Minibinder mutations against a barstar domain protein from Odoribacter splanchnicus

A loop tryptophan marked the binding site on this target, a barstar (barnase inhibitor) domain-containing protein from Odoribacter splanchnicus. The site also included a loop tyrosine and several acidic residues on helices. All structures and binding outcomes here were computed, and none was checked by experiment.

Target sequence: MKNLEFLNFPQSYQPDNAFVVHISGVHNKRELLTKLSQKLLFPNYFGFNWDALWDVLCDFEWIEDYHIVLIHDDLPALEKEDLRIYLQILDDAVEEWRAWNGEKRHNLEVVFSADSKELITELS

Starting minibinder, 78 residues: QLLEELRRARSPEGIYQFMQRYGADEFPNPEVREEYRELRRMFRELKKEYGLEEAYRRIAPYAEAVIRLYEAAEAAAQ

Folding the sequences together gives this model.
């Protein structure tokens, strides 16, 4: 995972000129998708599945801010395969915005706690 | 029926909403599933480059091909 950032104090990270969201205390996939939907303001037709998540993370047409920052104050307590899928989607979404050759309407930054780095690295 | 909903999704907003509602794993036939994954990828990239309306215009022939593949798969299963 080359596009995920790790900070010692993610809860204190408040970058200027950005749409910043924090998530924490996630215990399963449905709770994760629900919190993401609420905090990132996903459209009401969001389907609560991994493909839907990938699509909305590559869209953000409903958010005016150029910079969008998703901060995980703690690691979502997902089953191992779900966590692997989630992390891959996040890494790919950051790369998609960074590598886009057309008009860039957004940039996505994804942050985890440094405490999560070893486990996340092993899952990649 | 998933096929009927896909047939009704012959519009820019319709196909986008269909793709939000139904991930690739909803498609039981492996060949249809894989072509649907490719359709999703193409639409996502075209939407980012050209916007919703133009993206649909460009993928509409491929979306029709996926519908026909699904119809053939349904017929073979009967």
């Amino acid at each position: 995972m080359k596009n995920l950032e790790f900070l010692n104090f993610p809860q204190s990270y408040q970058p200027d000129n950005a749409f910043v969201v924090h998530i924490s205390g996630v215990h399963n996939k449905r709770e994760l998708l629900t919190k993401l939907s609420q905090k990132l303001l996903f459209p009401n037709y969001f389907g609560f599945n991994w493909d839907a998540l990938w699509d909305v993370l590559c869209d953000f047409e409903w958010i005016e801010d150029y910079h969008i920052v998703l901060i995980h104050d703690d690691l979502p307590a997902l089953e191992k395969e779900d966590l692997r899928i989630y992390l891959q989607i996040l890494d790919d979404a950051v790369e998609e915005w960074r590598a886009w050759n057309g008009e860039k309407r957004h940039n996505l930054e994804v942050v985890f706690s440094a405490d999560s780095k070893e486990l996340i690295t092993e899952l990649s | 029926q998933l096929l009927e909903e896909l047939r009704r999704a012959r519009s820019p907003e319709g196909i986008y909403q269909f793709m939000q509602r139904y991930g690739a794993d909803e498609f039981p036939n492996p060949e249809v599933r894989e072509e649907y994954r490719e359709l999703r990828r193409m639409f996502r990239e075209l939407k980012k480059e050209y916007g919703l309306e133009e993206a649909y215009r460009r993928i509409a022939p491929y979306a029709e091909a996926v519908i026909r593949l699904y119809e053939a798969a349904e017929a073979a299963a009967q």

The binder's second helix lay against target Tyr45, Asn49 and Ala52. Its third helix presented Arg40 and Arg44 to target Asp55, Lys47 to Asp59 and Glu61, and Lys48 to Glu96, Trp97 and Trp100. Each round mutated the incumbent, the best design so far, and was compared with it.

Round 1. Tyr16Ile replaced a second-helix residue that packed on target Tyr45 and hydrogen-bonded to Asp59. It was predicted to help binding greatly, and the variant became the incumbent. Ile16 still rested on Tyr45 but gave up the hydrogen bond. Binder Lys47 now packed on target Asp59 and binder Glu45 on Trp100, while contacts to Asp51 were lost. The smaller side chain may have let the third helix settle better.

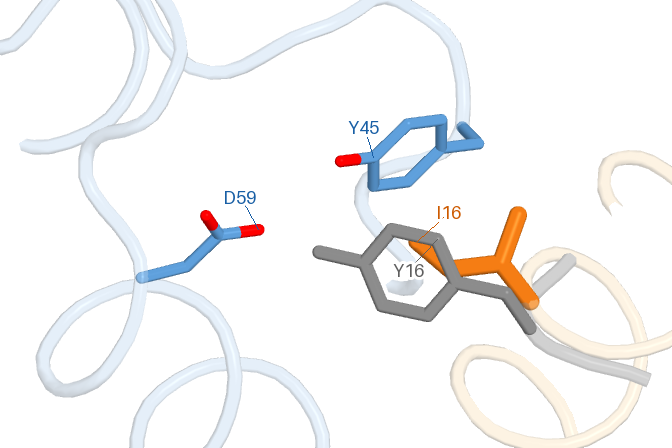
Tyr16Ile beside target Tyr45 and Asp59, with the old side chain gray, the new one orange and target residues blue. The close-ups each come from a single predicted structure, whose polar contacts are dashed; some don't hold up in repeat predictions, and the text doesn't count them.

Round 2. Lys48Tyr changed the third-helix lysine that formed a salt bridge with target Glu96 and lay across Trp97 and Trp100. The modelled complex was less tight than the incumbent's. Tyr48 touched both tryptophans and added hydrogen bonds to target Trp100 and the backbone of Glu103 and Arg105. These apparently did not make up for the lost charge, even though binder Arg44 took over pairing with Glu96.

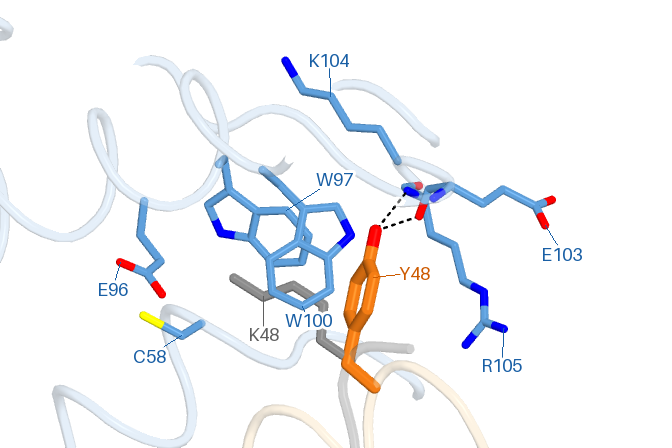
Lys48Tyr among target Glu96, Trp97, Trp100 and Arg105.

Round 3. Arg40Leu removed the third-helix arginine paired with target Asp55. Predicted binding fell sharply, and the variant could not be placed reliably on the target. Leucine offers a carboxylate neither charge nor hydrogen bonds, which probably cost the binder an anchor.

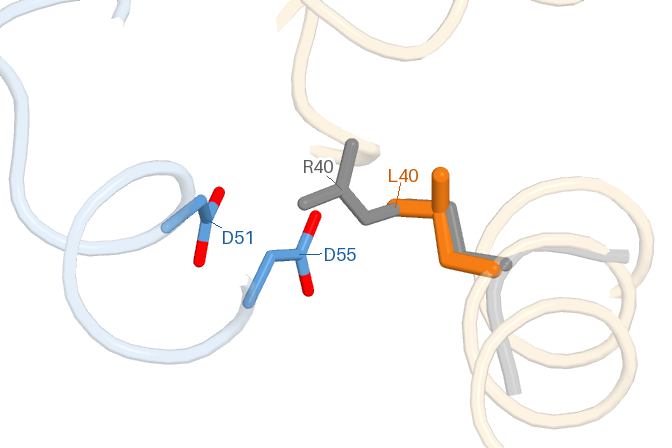
Arg40Leu superimposed on the incumbent's pose, near target Asp51 and Asp55.

Round 4. Ile16Gln/Arg21Gly changed two second-helix residues, one packed on target Tyr45 and one grazing Asn49. The pair was predicted to hurt binding. Gln16 kept the packing and added a hydrogen bond to Tyr45, but binder Lys47 lost its packing on Asp59 and its salt bridge to Glu61. Glycine can loosen a helix, although neither mutation could be blamed separately.

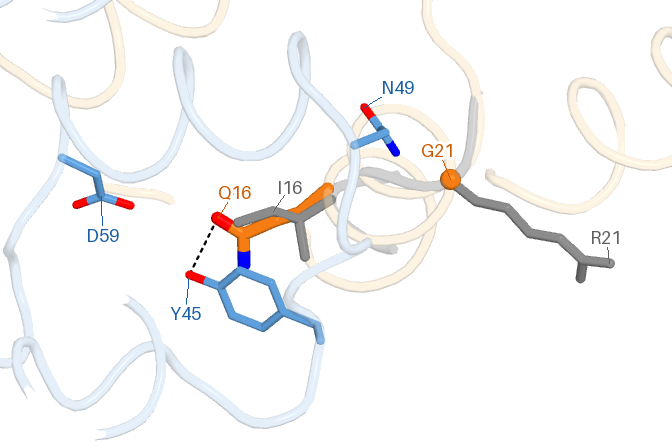
Ile16Gln/Arg21Gly with target Tyr45, Asn49 and Asp59.

Round 5. Gln17Phe/Arg21Gly altered second-helix residues that, in the incumbent, only brushed target Tyr45 and Asn49, respectively. This variant was expected to bind less tightly. Phe17 packed on Tyr45, and binder Ala24 and Arg40 regained contact with Asp51, while Lys47 stopped packing on Asp59. The contacts gave no clear reason for the decline.

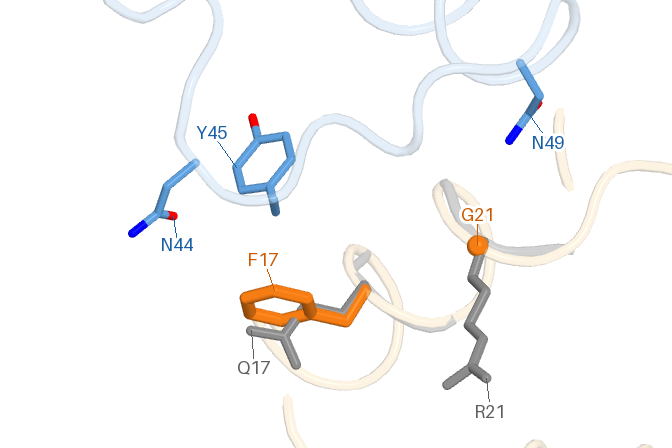
Gln17Phe/Arg21Gly with target Asn44, Tyr45 and Asn49.

Round 6. Met19Asn replaced a second-helix residue in marginal contact with target Asp55. Computed binding was essentially unchanged, and the incumbent stayed. Asn19 remained just as marginal, suggesting that this side chain contributed little to the interface.

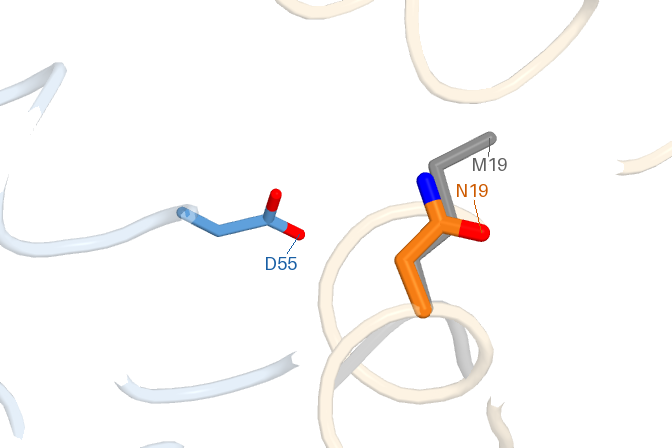
Met19Asn near target Asp55.

Round 7. Arg44Asn shortened a third-helix residue that packed on target Trp54 and Cys58 and formed a salt bridge with Asp55. It seemed not to matter for predicted binding and was not kept. Asn44 gave up the packing but hydrogen-bonded to Asp55. A neutral donor may have sufficed because binder Arg40 still supplied charge to that aspartate.

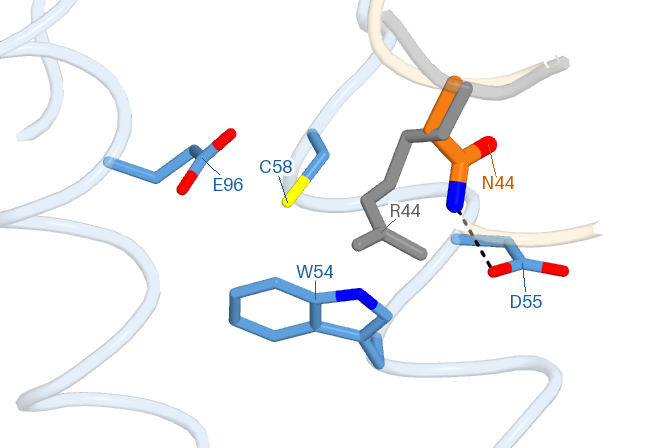
Arg44Asn with target Trp54, Asp55, Cys58 and Glu96.

Round 8. Lys48Thr returned to the lysine spanning target Glu96, Trp97 and Trp100. The complex was predicted to be weaker than the incumbent's. Thr48 retained Trp100 and made a backbone hydrogen bond to target Arg105, but lost Glu96 and Trp97. With both a large and a small neutral replacement disfavored, the lysine's positive charge was the likely common factor.

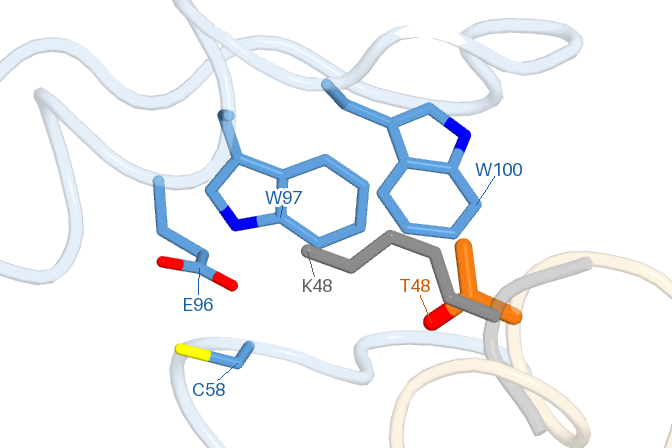
Lys48Thr with target Cys58, Glu96, Trp97 and Trp100.

Round 9. Arg21Leu changed only the arginine at the fringe of target Asn49. Predicted binding decreased. Leu21 made equally little contact, and binder Lys47 loosened from Asp59 and Glu61. Since leucine suits helices, lost charge near an acidic target was a more plausible cause than helix disruption.

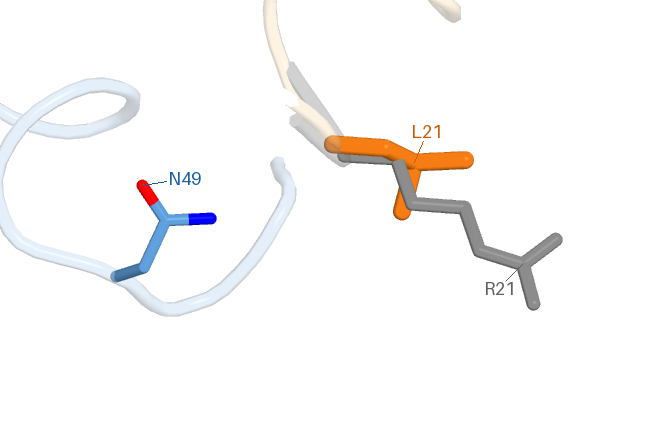
Arg21Leu near target Asn49.

Round 10. Ile16Gln/Glu35Ala changed the isoleucine on target Tyr45 and a third-helix glutamate with no persistent target contact. The pair was predicted to help binding, and this variant became the incumbent. Gln16 both packed on and hydrogen-bonded to Tyr45, while Ala35 stayed out of the interface. Binder Ala24 and Arg40 re-engaged Asp51, and binder Glu45 no longer sat close to the like-charged target Glu96. Lys47 kept its Asp59 salt bridge but lost Glu61. Removing a negative charge may have helped, but neither mutation was tried alone, and Gln16 had also appeared in the weaker variant of round 4.

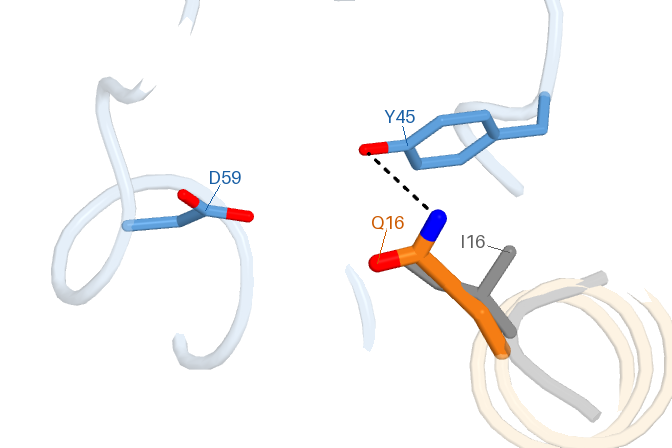
Ile16Gln with target Tyr45 and Asp59.

Round 11. Arg21Gly/Ile59Thr combined the position grazing target Asn49 with a fourth-helix residue outside the interface. The modelled complex was about as tight as the incumbent's, which was retained. Neither new residue added contacts. Binder Lys47 reached target Tyr45 and Glu61, perhaps offsetting the return of binder Glu45 toward Glu96. Losing Arg21 therefore did not always carry a net predicted cost.

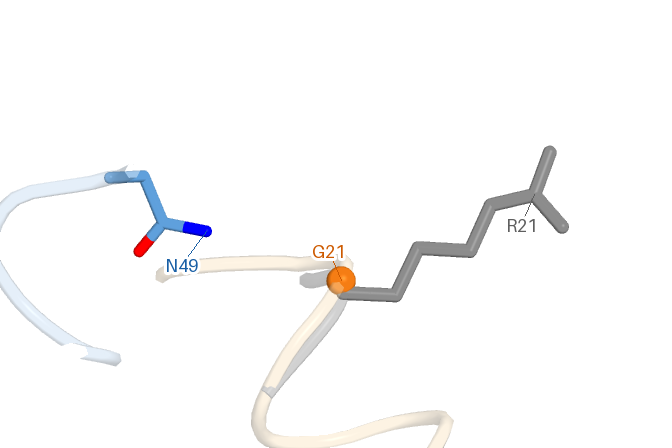
Arg21Gly near target Asn49.

Round 12. Arg40Glu reversed the charge of a residue that now paired with target Asp55, packed on Asp51 and hydrogen-bonded to its backbone. Computed binding dropped steeply, and no dependable bound arrangement emerged. Glutamate would be expected to repel both aspartates. Because neutral leucine had also fared very poorly, the missing arginine was probably damaging enough by itself.

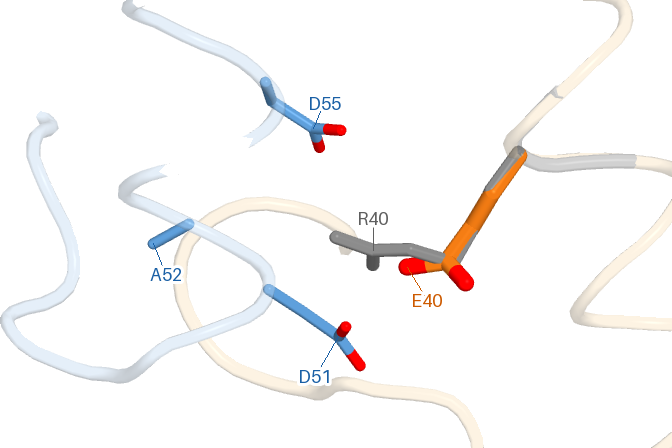
Arg40Glu superimposed on the incumbent's pose, near target Asp51, Ala52 and Asp55.

Round 13. Gln17Phe/Glu45Ile replaced the glutamine skimming target Tyr45 and the third-helix glutamate resting on Trp100. Together they appeared to make no difference to predicted binding and were not adopted. Phe17 found no lasting contact, while Ile45 packed on Trp100 as glutamate had. That contact probably relied on side-chain carbons, which either residue could provide.

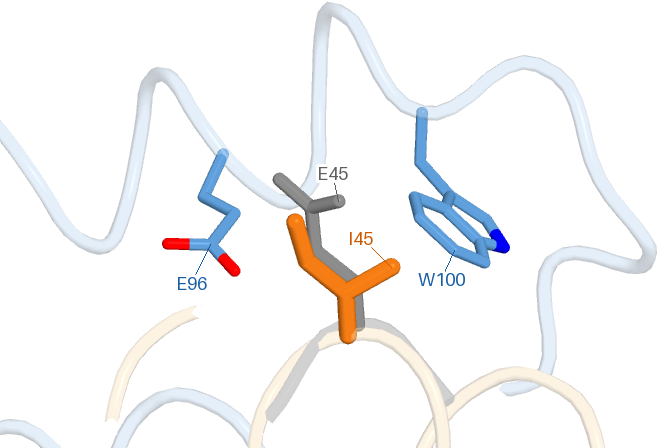
Glu45Ile with target Glu96 and Trp100.

Round 14. Lys47Gln neutralized the third-helix lysine paired with target Asp59. The variant was predicted to bind far less tightly, and its position on the target became uncertain. Glutamine can donate hydrogen bonds but cannot form a salt bridge, so charge seemed to be what Asp59 required.

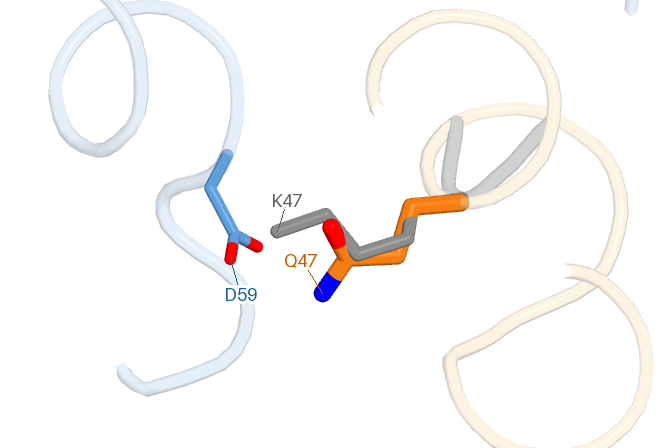
Lys47Gln superimposed on the incumbent's pose, near target Asp59.

Round 15. Gln17Phe/Pro61Gly changed the glutamine at the edge of target Tyr45 and a fourth-helix proline without regular target contact. Predicted binding declined. Phe17 packed on Tyr45, but binder Arg44 lost its packing on Asp55 and binder Glu45 approached Glu96. That repulsion, or added flexibility from glycine, may have contributed.

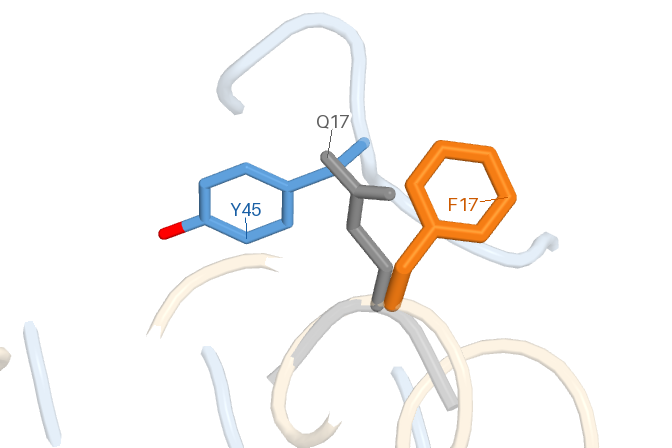
Gln17Phe beside target Tyr45.

Round 16. Arg21Gly/Glu53Pro altered the arginine near target Asn49 and a fourth-helix glutamate clear of the interface. The combination was predicted to hurt binding. Neither replacement gained contacts. Binder Gln16 lost its hydrogen bond to Tyr45, binder Gln20 left Phe46, and binder Glu45 again neared Glu96. Both glycine and proline can disturb helices, so either might have shifted the fit.

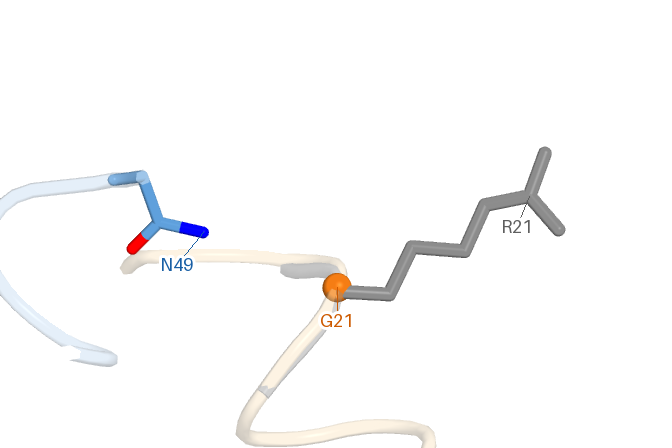
Arg21Gly near target Asn49.

Round 17. Ala24Tyr enlarged a binder loop residue whose backbone hydrogen-bonded to target Asp51. The computed complex was less tight than the incumbent's. Tyr24 kept that bond and packed on Asp51, while binder Arg40 lost its own packing there and binder Glu45 drew close to Glu96. The ring may have crowded the arginine.

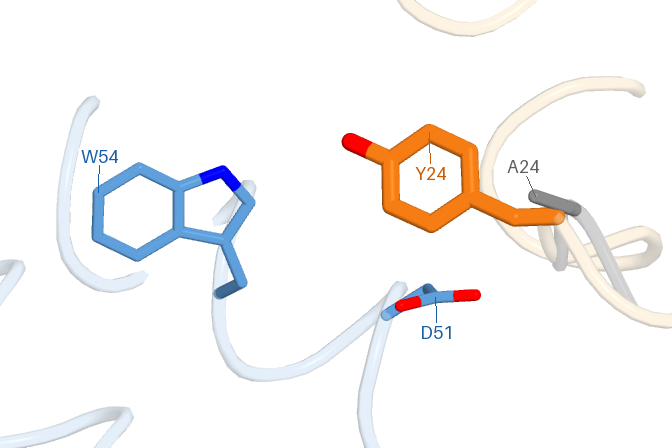
Ala24Tyr with target Asp51 and Trp54.

The best design overall came from round 10 and differed from the start by Tyr16Gln/Glu35Ala. Its interface was modelled with confidence, and its predicted binding was far better than the starting design's.

Final sequence: QLLEELRRARSPEGIQQFMQRYGADEFPNPEVREAYRELRRMFRELKKEYGLEEAYRRIAPYAEAVIRLYEAAEAAAQ

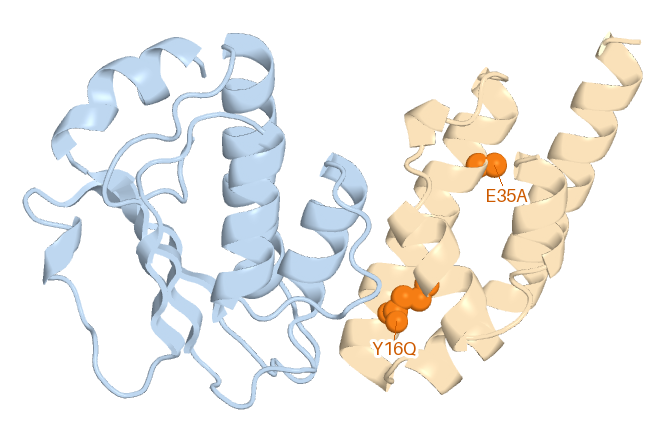
The whole final complex, with the target pale blue, the binder pale orange and side chains that differ from the start as orange spheres.

The predictions favored positive charge along the binder's third helix: Arg40 at target Asp51 and Asp55, Lys47 at Asp59, and Lys48 stretched over Trp97 and Trp100 to meet Glu96. Binder position 44 tolerated a neutral hydrogen-bond donor, and position 45 accepted isoleucine against Trp100 in a double mutant.

On the second helix, the models preferred a residue smaller than tyrosine at position 16 to pack on target Tyr45, either isoleucine or glutamine accompanied by Ala35. Binder Gln20 packed on target Tyr45, Phe46 and Ala52 and made hydrogen bonds along that stretch of backbone, though it was never varied. The predictions argued against removing the charges at binder positions 40, 47 and 48, placing a bulky ring at 24 and, less firmly, replacing Arg21 or putting glycine or proline into the helices.